A nanobody against a bacterial macro domain, worked through one mutant at a time

Target, a macro domain-containing protein from bacteria, possibly one domain of a longer chain: MDALAHGCNCAGAMGRGIAVEFKRRWPQMYEEYRARCRSGELTLGKVFPWQTEDRWIYNLGTQAHWRTRAELTAVVSSVELMLTHAAEHGVRSIAMPRIAAGLGGLEWHDVEAAIAPAVAAHEITVVVYQLP

Starting binder, a nanobody of 120 residues: QVKLQQSGGGLVQPGGSLRLSCAASESISGIYIMGWYRQAPGNQRELVATIFSDGDTDYADSVKGRFTISRDNAKNTVYLQMNNLEPGDTAVYYCNLTLLGSDYNRIVYWGQGTQVTVSS

The two are predicted to dock like this:
């Protein structure tokens, strides 16, 4: 995959769910994410892109805080910004979990339906995976 | 533009202490991250300790309780106080400065590296 994506809060913590793996694998990305949350740059509906040696990582601002529910409008906006950035940087495939579901508290079918128009508008393959 | 001049380091026995310094060539304003990385022979460079522009700090689990990062704003210098050193702390230590700009832009500077050797 040319890129990976995941949902994150805008308060600067990656201590639960799939975000723990992203923090463990890319600690420098986590430090910048934390700094940009605290400065107010990474907010609901925005995306923080991070370039590694072989792929992009997209941090989607889907929750205001780790103790709040994900917001569907923020999911849609952040996915659209991700896809726009991806198109500009030659990204052709993105893998992501069922963002905003589970710990984010949204029903996946609602999230999937809400992001489908944005995905359909781009020539980027989005692969949704499910963890056990 | 910004240069990071490191000092300190050297050879020390297990249980000993060292203090590393990293002086920036000019004052740093805005949102930034400063920190220390280390690289032992045969390993990848790893993050050790971080100080943010708002004064918050973070540490790798392997050094918590033994290492302390601090900053002297008047001297544009960050320090790494390393106590109770172990042979596993042997590495080249690199200072890093990351200036955070808008639209997720960044400028990254590295110091020249300082050898720390812990052996009996």
């Amino acid at each position: 995959m040319d890129a990976l994506a995941h949902g994150c809060n805008c308060a600067g913590a990656m201590g639960r769910g799939i975000a723990v793996e992203f923090k463990r694998r890319w600690p420098q990305m986590y430090e910048e994410y934390r700094a940009r949350c605290r400065s107010g740059e990474l907010t609901l509906g925005k995306v923080f892109p991070w370039q590694t040696e072989d792929r992009w990582i997209y941090n989607l601002g889907t929750q205001a805080h780790w103790r709040t529910r994900a917001e569907l409008t923020a999911v849609v906006s952040s996915v659209e910004l991700m896809l726009t950035h991806a198109a500009e940087h030659g990204v052709r495939s993105i893998a992501m979990p069922r963002i905003a579901a589970g710990l984010g508290g949204l029903e996946w079918h609602d999230v999937e339906a809400a992001i489908a128009p944005a995905v359909a508008a781009h020539e980027i393959t989005v692969v949704v995976y499910q963890l056990p | 533009q910004v240069k990071l001049q490191q000092s300190g380091g050297g050879l020390v026995q297990p249980g000993g202490s060292l203090r590393l310094s990293c002086a920036a060539s000019e004052s740093i304003s805005g949102i930034y991250i400063m920190g220390w990385y280390r690289q032992a022979p045969g390993n990848q460079r790893e993050l050790v300790a971080t100080i943010f522009s708002d004064g918050d700090t973070d540490y790798a689990d392997s050094v918590k309780g033994r290492f302390t990062i601090s900053r002297d704003n008047a001297k544009n210098t960050v320090y790494l106080q390393m106590n109770n050193l172990e042979p596993g702390d042997t590495a080249v230590y690199y200072c890093n400065l990351t200036l955070l700009g808008s639209d997720y832009n960044r400028i990254v500077y590295w110091g020249q590296g300082t050898q720390v050797t812990v052996s009996s």

Residues are numbered sequentially along each chain shown, so the nanobody numbers do not follow an antibody numbering scheme. Both the structures and the binding outcomes here are computed: a model generates each interface and a score predicts its effect, with nothing measured in the laboratory.

The site on the target is a helical surface with a strand beside it. The helices supply Pro27, Gln28, Tyr30, Glu31, Glu32, Arg34, Ala35, Arg36, Arg38 and Ser39; a loop adds Glu41 and Leu42; the strand adds Val47, Phe48, Pro49 and Trp50. Acidic and basic side chains therefore alternate closely, with a greasy patch at one edge. The nanobody meets this surface with its three binding loops, CDR1, CDR2 and CDR3, and a little of its framework.

What happens if Ser102, a small polar residue in CDR3, takes the longer amide side chain of asparagine, Ser102Asn? The mutant is predicted to bind about as well as the starting design, which stays the best so far. Residue 102 only grazes the target's Glu41 before and after. Elsewhere Asp58 gains contact with Glu31 while Ile33 loses it. A position this peripheral probably has little influence.

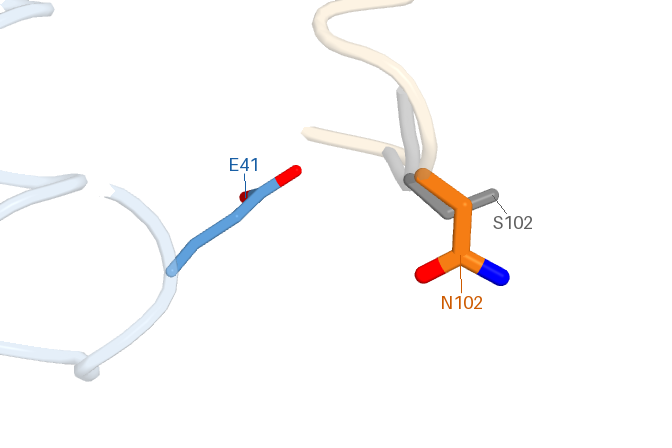
Ser102Asn close up, with the old side chain in gray, the new one in orange and the target's Glu41 in blue. The close-ups each come from a single predicted structure, whose polar contacts are dashed; the text follows the consensus of the predictions, so the two can differ.

Next door in CDR3 is Gly101, which has no side chain. What does Gly101Leu do? The mutation is predicted to be advantageous, and this mutant becomes the best design so far. The listed contact does not explain why: the backbone of residue 101 hydrogen-bonds to the target's Arg36 in both designs. One possible reason is that leucine leaves the loop less flexible than glycine does.

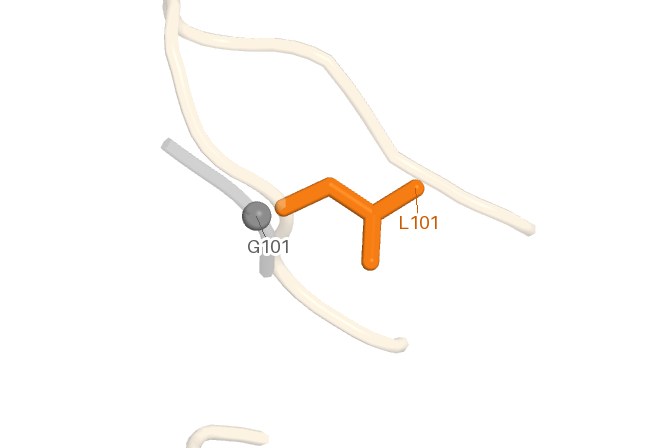
Gly101Leu close up, with no target residue near enough to be drawn.

In CDR2, can Thr50 be exchanged for a bulkier ring that may carry charge, Thr50His? By the model, this mutant is less likely to bind, and it is set aside. Thr50 rests against the target's Glu31, whereas His50 has only a slight touch on it. The larger ring perhaps fits poorly here, since a possible positive charge near a glutamate would otherwise be expected to help.

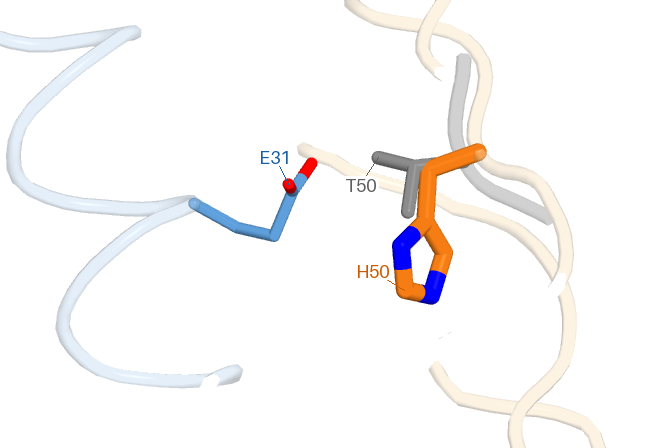
Thr50His close up, beside the target's Glu31.

Thr57, also in CDR2, can lose one methyl group and keep its hydroxyl. How does Thr57Ser fare? It is predicted to be tolerated, with no real change in binding, so the best design so far remains in place. Residue 57 has a faint contact with the target's Arg34 either way, and Thr50 picks up a hydrogen bond to Glu31. So small a trim at the margin likely matters little.

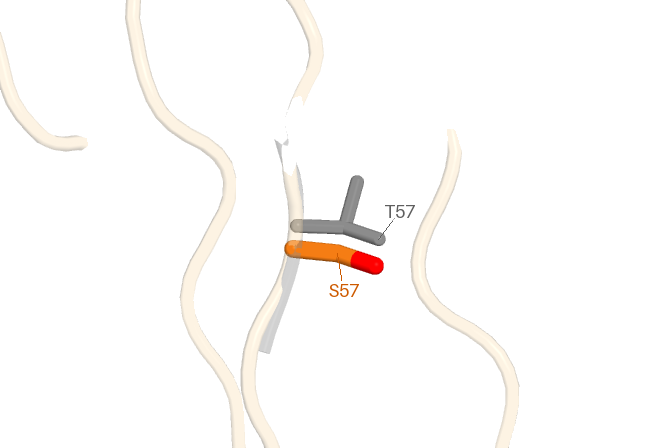
Thr57Ser close up, with no target residue near enough to be drawn.

Tyr104 sits in CDR3. Does it need its hydroxyl, or will Tyr104Phe serve? The mutant is predicted to bind more tightly and becomes the best design so far. Tyr104 already lies against the target's Arg36, Glu41, Val47, Phe48 and Pro49. Phe104 keeps all of these, adds Leu42, and gains a hydrogen bond from its backbone to Glu41. A ring without a polar group plausibly suits the greasy part of this surface better.

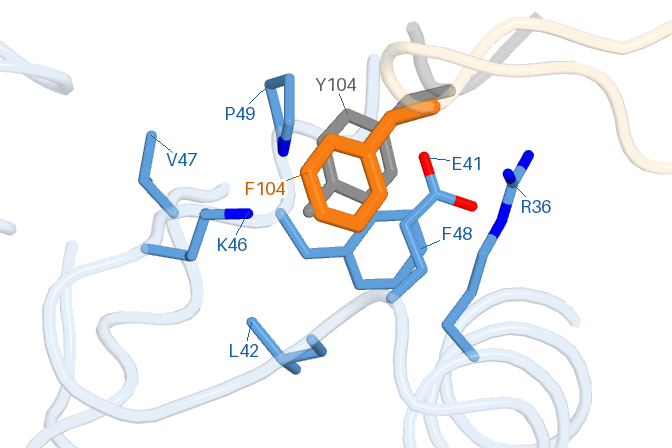
Tyr104Phe close up, among the target's Arg36, Glu41, Leu42, Lys46, Val47, Phe48 and Pro49.

Now four mutations arrive together: Ile31Val in CDR1, Asp56Glu in CDR2, and Leu100Lys and Leu101Lys in CDR3. What is their joint effect? The combination is predicted to be severely damaging, and it is not carried forward. The model no longer settles on a reliable placement, so the new contacts cannot be read. Before the change, Ile31 touches Ser39, Asp56 forms a salt bridge with Arg34, Leu100 lies on Glu32 and Arg36, and the backbone of Leu101 bonds to Arg36. Two lysines near Arg36 may add repulsion, but the blame cannot be divided among the four.

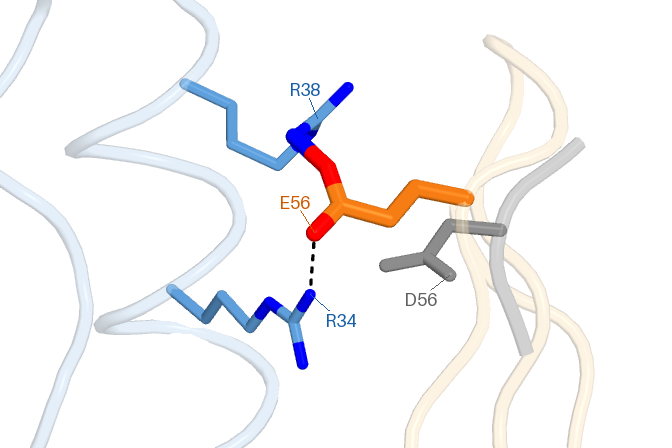
Asp56Glu close up, one of the four mutations, beside the target's Arg34 and Arg38.

Another set of four: Ile31Asn in CDR1, Phe52Leu and Asp58Asn in CDR2, and Thr98Val in CDR3. Does it help or hurt? The mutant is predicted to bind more tightly and becomes the best design so far. Asn31 hydrogen-bonds to Ser39, which Ile31 merely packed against. Leu52 keeps Arg34 and Ala35 but gives up Glu31. Asn58 trades a salt bridge with Arg34, and a negative charge close to Glu31, for a hydrogen bond to Glu31. Val98 loses a light touch on Glu32. Elsewhere, Thr50 bonds to Glu31 and Asp56 reaches Arg38 with a salt bridge, while Tyr37 loses its hydrogen bond to Gln28. Less repulsion at Glu31 may contribute, though this mutant cannot show which mutation matters.

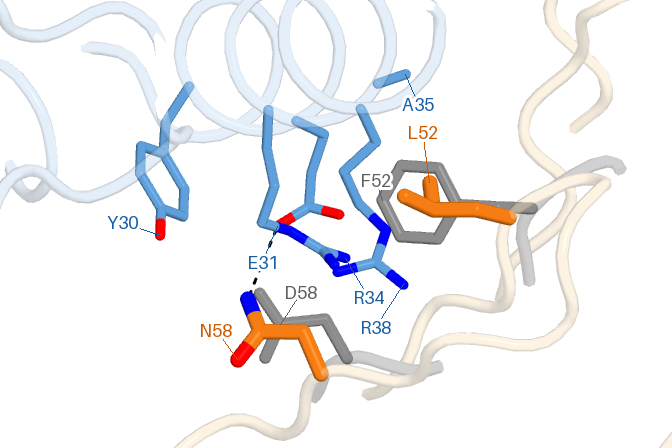
Phe52Leu and Asp58Asn close up, with the target's Tyr30, Glu31, Arg34, Ala35 and Arg38.

What if CDR2 takes Leu52Tyr, Asp54Glu and Asp56Glu, while CDR3 takes Ser102Asn? This mutant is predicted to bind more weakly, and the best design so far keeps its place. Tyr52 holds on to Arg34 and Ala35 and even gains a hydrogen bond to Glu31. Glu56 keeps its salt bridges with Arg34 and Arg38, but Glu54 loses the one that Asp54 makes with Arg38. Asn102 still only skims Glu41. The lost charge pair is a plausible cause, not an isolated one.

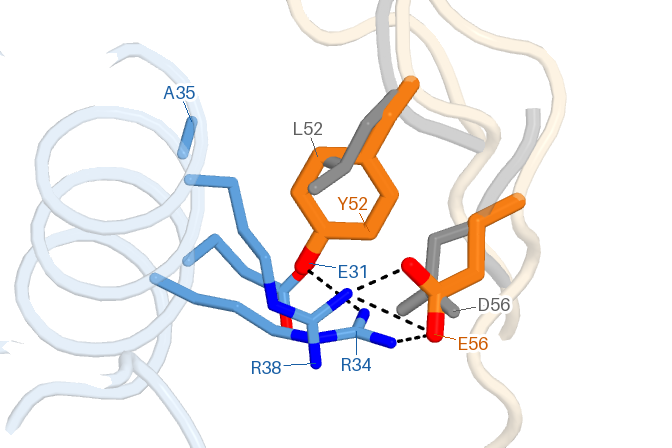
Leu52Tyr and Asp56Glu close up, with the target's Glu31, Arg34, Ala35 and Arg38.

How does the interface take Asp56Trp in CDR2 together with Leu100Arg, Phe104Val and Arg106Met in CDR3? The mutant is far less likely to bind, by the model, and is dropped. No trustworthy arrangement emerges, so only the contacts at risk can be named: Asp56's salt bridges with Arg34 and Arg38, Leu100's packing on Glu32 and Arg36, Phe104's broad greasy contact, and Arg106's salt bridge with Glu32 and packing on Trp50. Removing charge partners and an aromatic ring at once would be expected to cost binding, but the shares stay unknown.

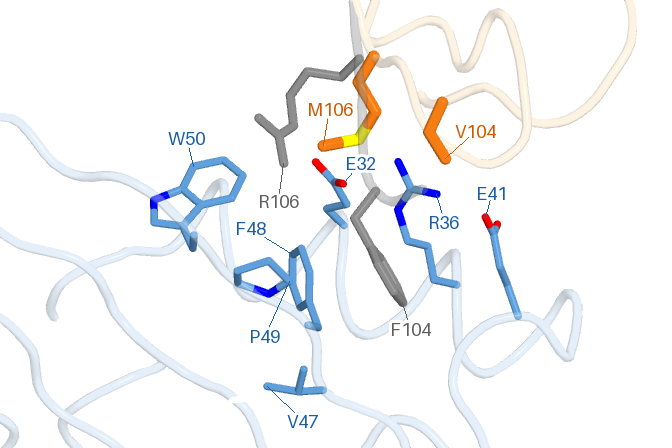
Phe104Val and Arg106Met close up, laid onto the earlier design's pose, with the target's Glu32, Arg36, Glu41, Val47, Phe48, Pro49 and Trp50.

Position 58 in CDR2 can be tested alone by restoring the acid, Asn58Asp. Does the charge matter? The change is predicted to be tolerated, leaving binding about level and the best design so far unchanged. Asn58 hydrogen-bonds to Glu31; Asp58 puts a like charge near Glu31 but lies against both Glu31 and Arg34. The neighbouring arginine perhaps offsets the repulsion. Asp58Asn therefore does not, on its own, account for the earlier gain made by four mutations.

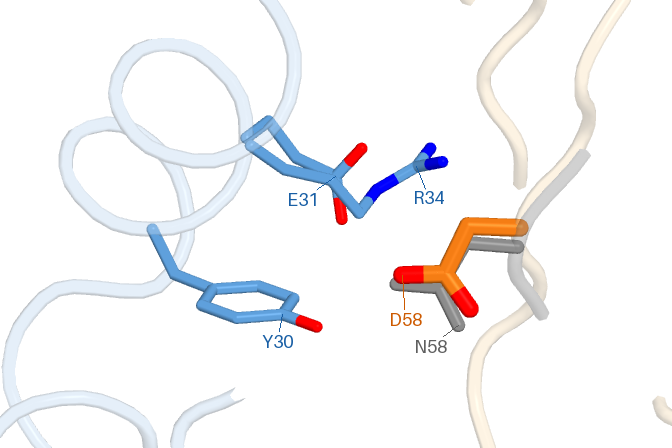
Asn58Asp close up, with the target's Tyr30, Glu31 and Arg34.

Consider Ile33Thr in CDR1, Leu52Tyr and Asp56Asn in CDR2, and Asn105Asp in CDR3, all in one mutant. What follows? Binding is predicted to be much weaker, and the best design so far stands. The model gives no dependable placement. At stake are Ile33's packing on Glu31, Glu32 and Ala35, Leu52's on Arg34 and Ala35, Asp56's two salt bridges, and the backbone hydrogen bond from Asn105 to Arg36. Asparagine at 56 lacks the charge to pair with arginines, which may be part of the answer.

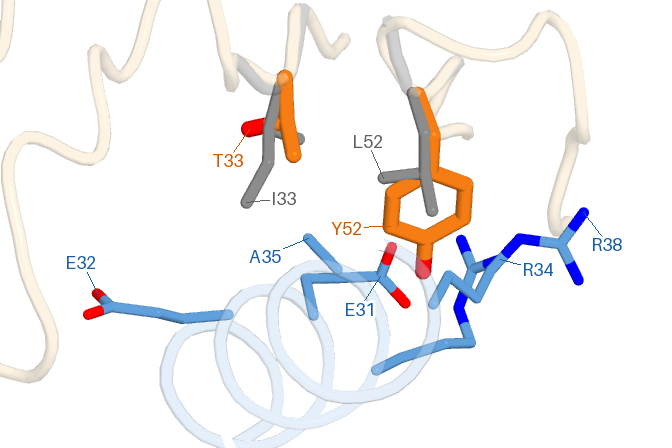
Leu52Tyr and Ile33Thr close up, laid onto the earlier design's pose, with the target's Glu31, Glu32, Arg34, Ala35 and Arg38.

Suppose Thr50 in CDR2 loses its side chain altogether, Thr50Gly. Is it missed? Hardly: the mutant is predicted to bind about equally well, and nothing replaces the best design so far. Thr50 hydrogen-bonds to Glu31 and Arg34, while Gly50 has only a faint contact with each. Trp110 gains packing on Gln28, which might compensate. The hydrogen bonds of Thr50 appear to add little in the prediction.

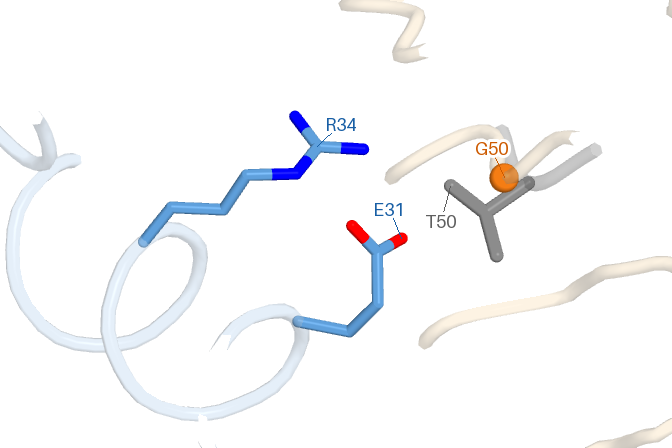
Thr50Gly close up, beside the target's Glu31 and Arg34.

In CDR3, what does Arg106Val do, swapping a long charged side chain for a short greasy one? It is predicted to be damaging, and the best design so far is kept. Arg106 forms a salt bridge with Glu32 and packs on Trp50; Val106 has just a slight touch on Glu32 and Arg36. Tyr37 also loses Gln28, and Leu100 loses Glu32. Valine cannot replace the charge pairing, which likely explains much of the drop.

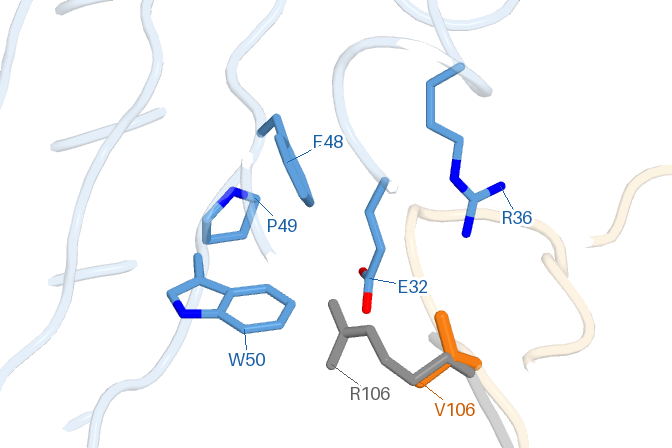
Arg106Val close up, with the target's Glu32, Arg36, Phe48, Pro49 and Trp50.

Is a greasy side chain enough at position 104 in CDR3, or does its shape count? Try Phe104Ile. The mutant is predicted to bind more weakly, so Phe104 stays. Phenylalanine spans Arg36, Leu42, Val47, Phe48 and Pro49; isoleucine retains only Phe48 and Pro49. The smaller, non-aromatic side chain probably covers too little of the patch.

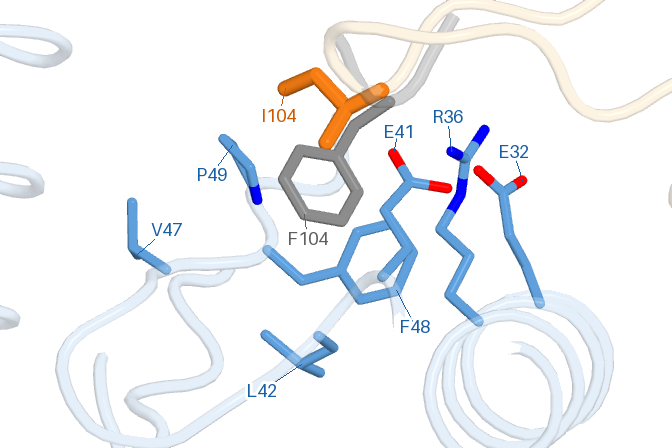
Phe104Ile close up, with the target's Glu32, Arg36, Glu41, Leu42, Val47, Phe48 and Pro49.

Asn105, also in CDR3, faces a bigger change, from a neutral amide to a positive charge: Asn105Arg. What is the effect? Little or none is predicted, and the best design so far does not change. The contact at this position is a hydrogen bond from the binder's backbone to Arg36, and it survives. A bond that does not use the side chain can plausibly tolerate a new one.

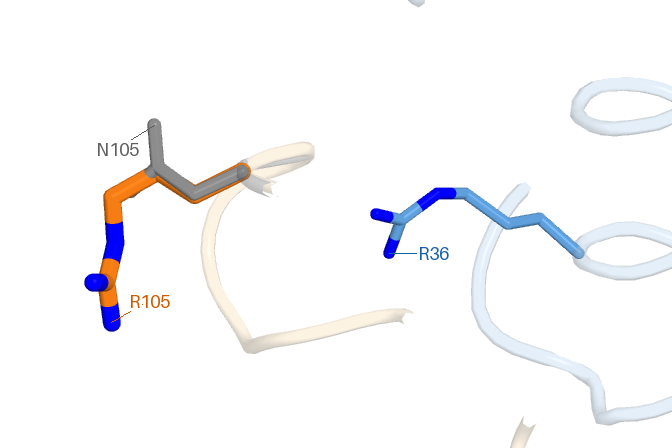
Asn105Arg close up, beside the target's Arg36.

What becomes of a mutant with Asp56Trp and Asn58Phe in CDR2 and Leu101Met and Phe104Leu in CDR3? It is predicted to bind far more weakly and goes no further. Trp56 packs on Gly12 and Arg38 but has no salt bridges. Phe58 touches Lys23, Tyr30 and Glu31 without the former hydrogen bond. Met101 keeps its backbone bond to Arg36, while Leu104 retains only Arg36 and Pro49. Lost charge pairing and lost aromatic cover both fit the result, and the mutant cannot separate them.

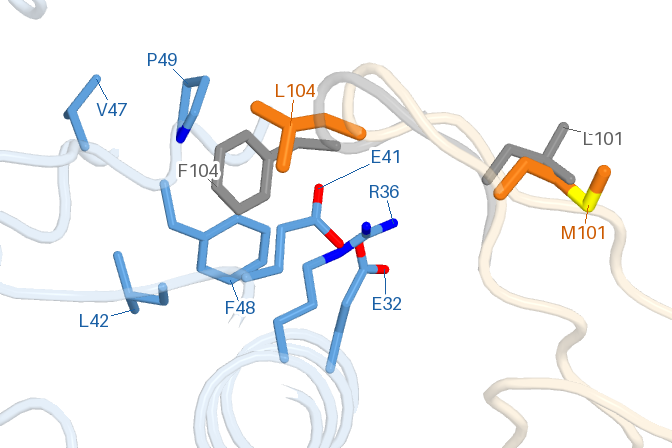
Phe104Leu and Leu101Met close up, with the target's Glu32, Arg36, Glu41, Leu42, Val47, Phe48 and Pro49.

Finally, can Leu100 in CDR3 grow into an aromatic ring, Leu100Phe? This single mutation is predicted to be severely damaging, and the best design so far is retained. Phe100 still packs on Glu32 and Arg36 and even adds Ala35. Yet the backbone bonds from Leu101 and Asn105 to Arg36 disappear, as does Tyr37's contact with Gln28. The bulkier ring may disturb the loop around it.

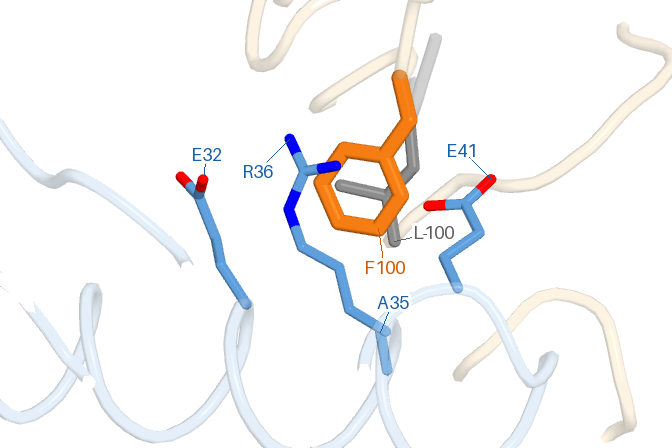
Leu100Phe close up, with the target's Glu32, Ala35, Arg36 and Glu41.

The overall best is thus the design carrying Ile31Asn, Phe52Leu, Asp58Asn, Thr98Val, Gly101Leu and Tyr104Phe, predicted to bind far more tightly than the starting nanobody.

Best design: QVKLQQSGGGLVQPGGSLRLSCAASESISGNYIMGWYRQAPGNQRELVATILSDGDTNYADSVKGRFTISRDNAKNTVYLQMNNLEPGDTAVYYCNLVLLLSDFNRIVYWGQGTQVTVSS

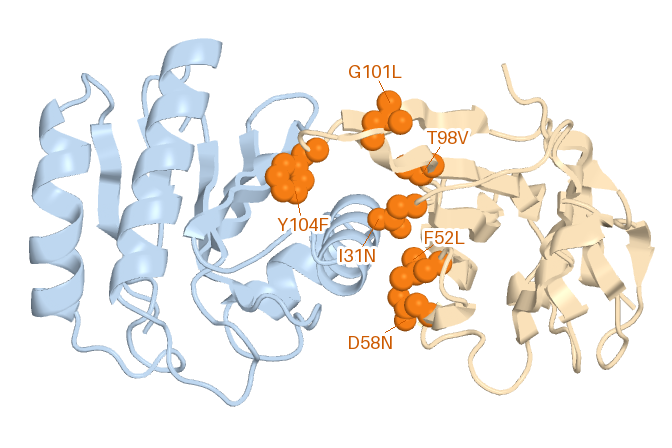
The whole final complex, with the target in pale blue, the binder in pale orange and the side chains that differ from the start as orange spheres.

What does this target want from a binder? The predictions favor a CDR3 that combines grease, charge and a steady backbone. Position 104 wants a flat aromatic ring on Val47, Phe48 and Pro49: phenylalanine is favored over tyrosine, and isoleucine alone is worse. Position 106 wants arginine to pair with Glu32; valine alone is worse. Position 100 wants leucine, since phenylalanine alone is far worse, and lysine and arginine appear only in failing combinations. Leucine is favored over glycine at 101, where the backbone meets Arg36.

In CDR2, acids at 54 and 56 suit Arg34 and Arg38. Every mutant that changes Asp56 is predicted to be worse, but always alongside other mutations, so that lesson is likely rather than proven. The same doubt covers Ile33, Asn31 and Leu52. Positions 57, 58, 102 and 105 tolerate the single changes tried, and 50 accepts glycine but not histidine. The things to avoid are trading arginine 106 for a greasy residue, shrinking the ring at 104 and enlarging the side chain at 100. Stripping the acid from 56 is also best avoided, with less certainty.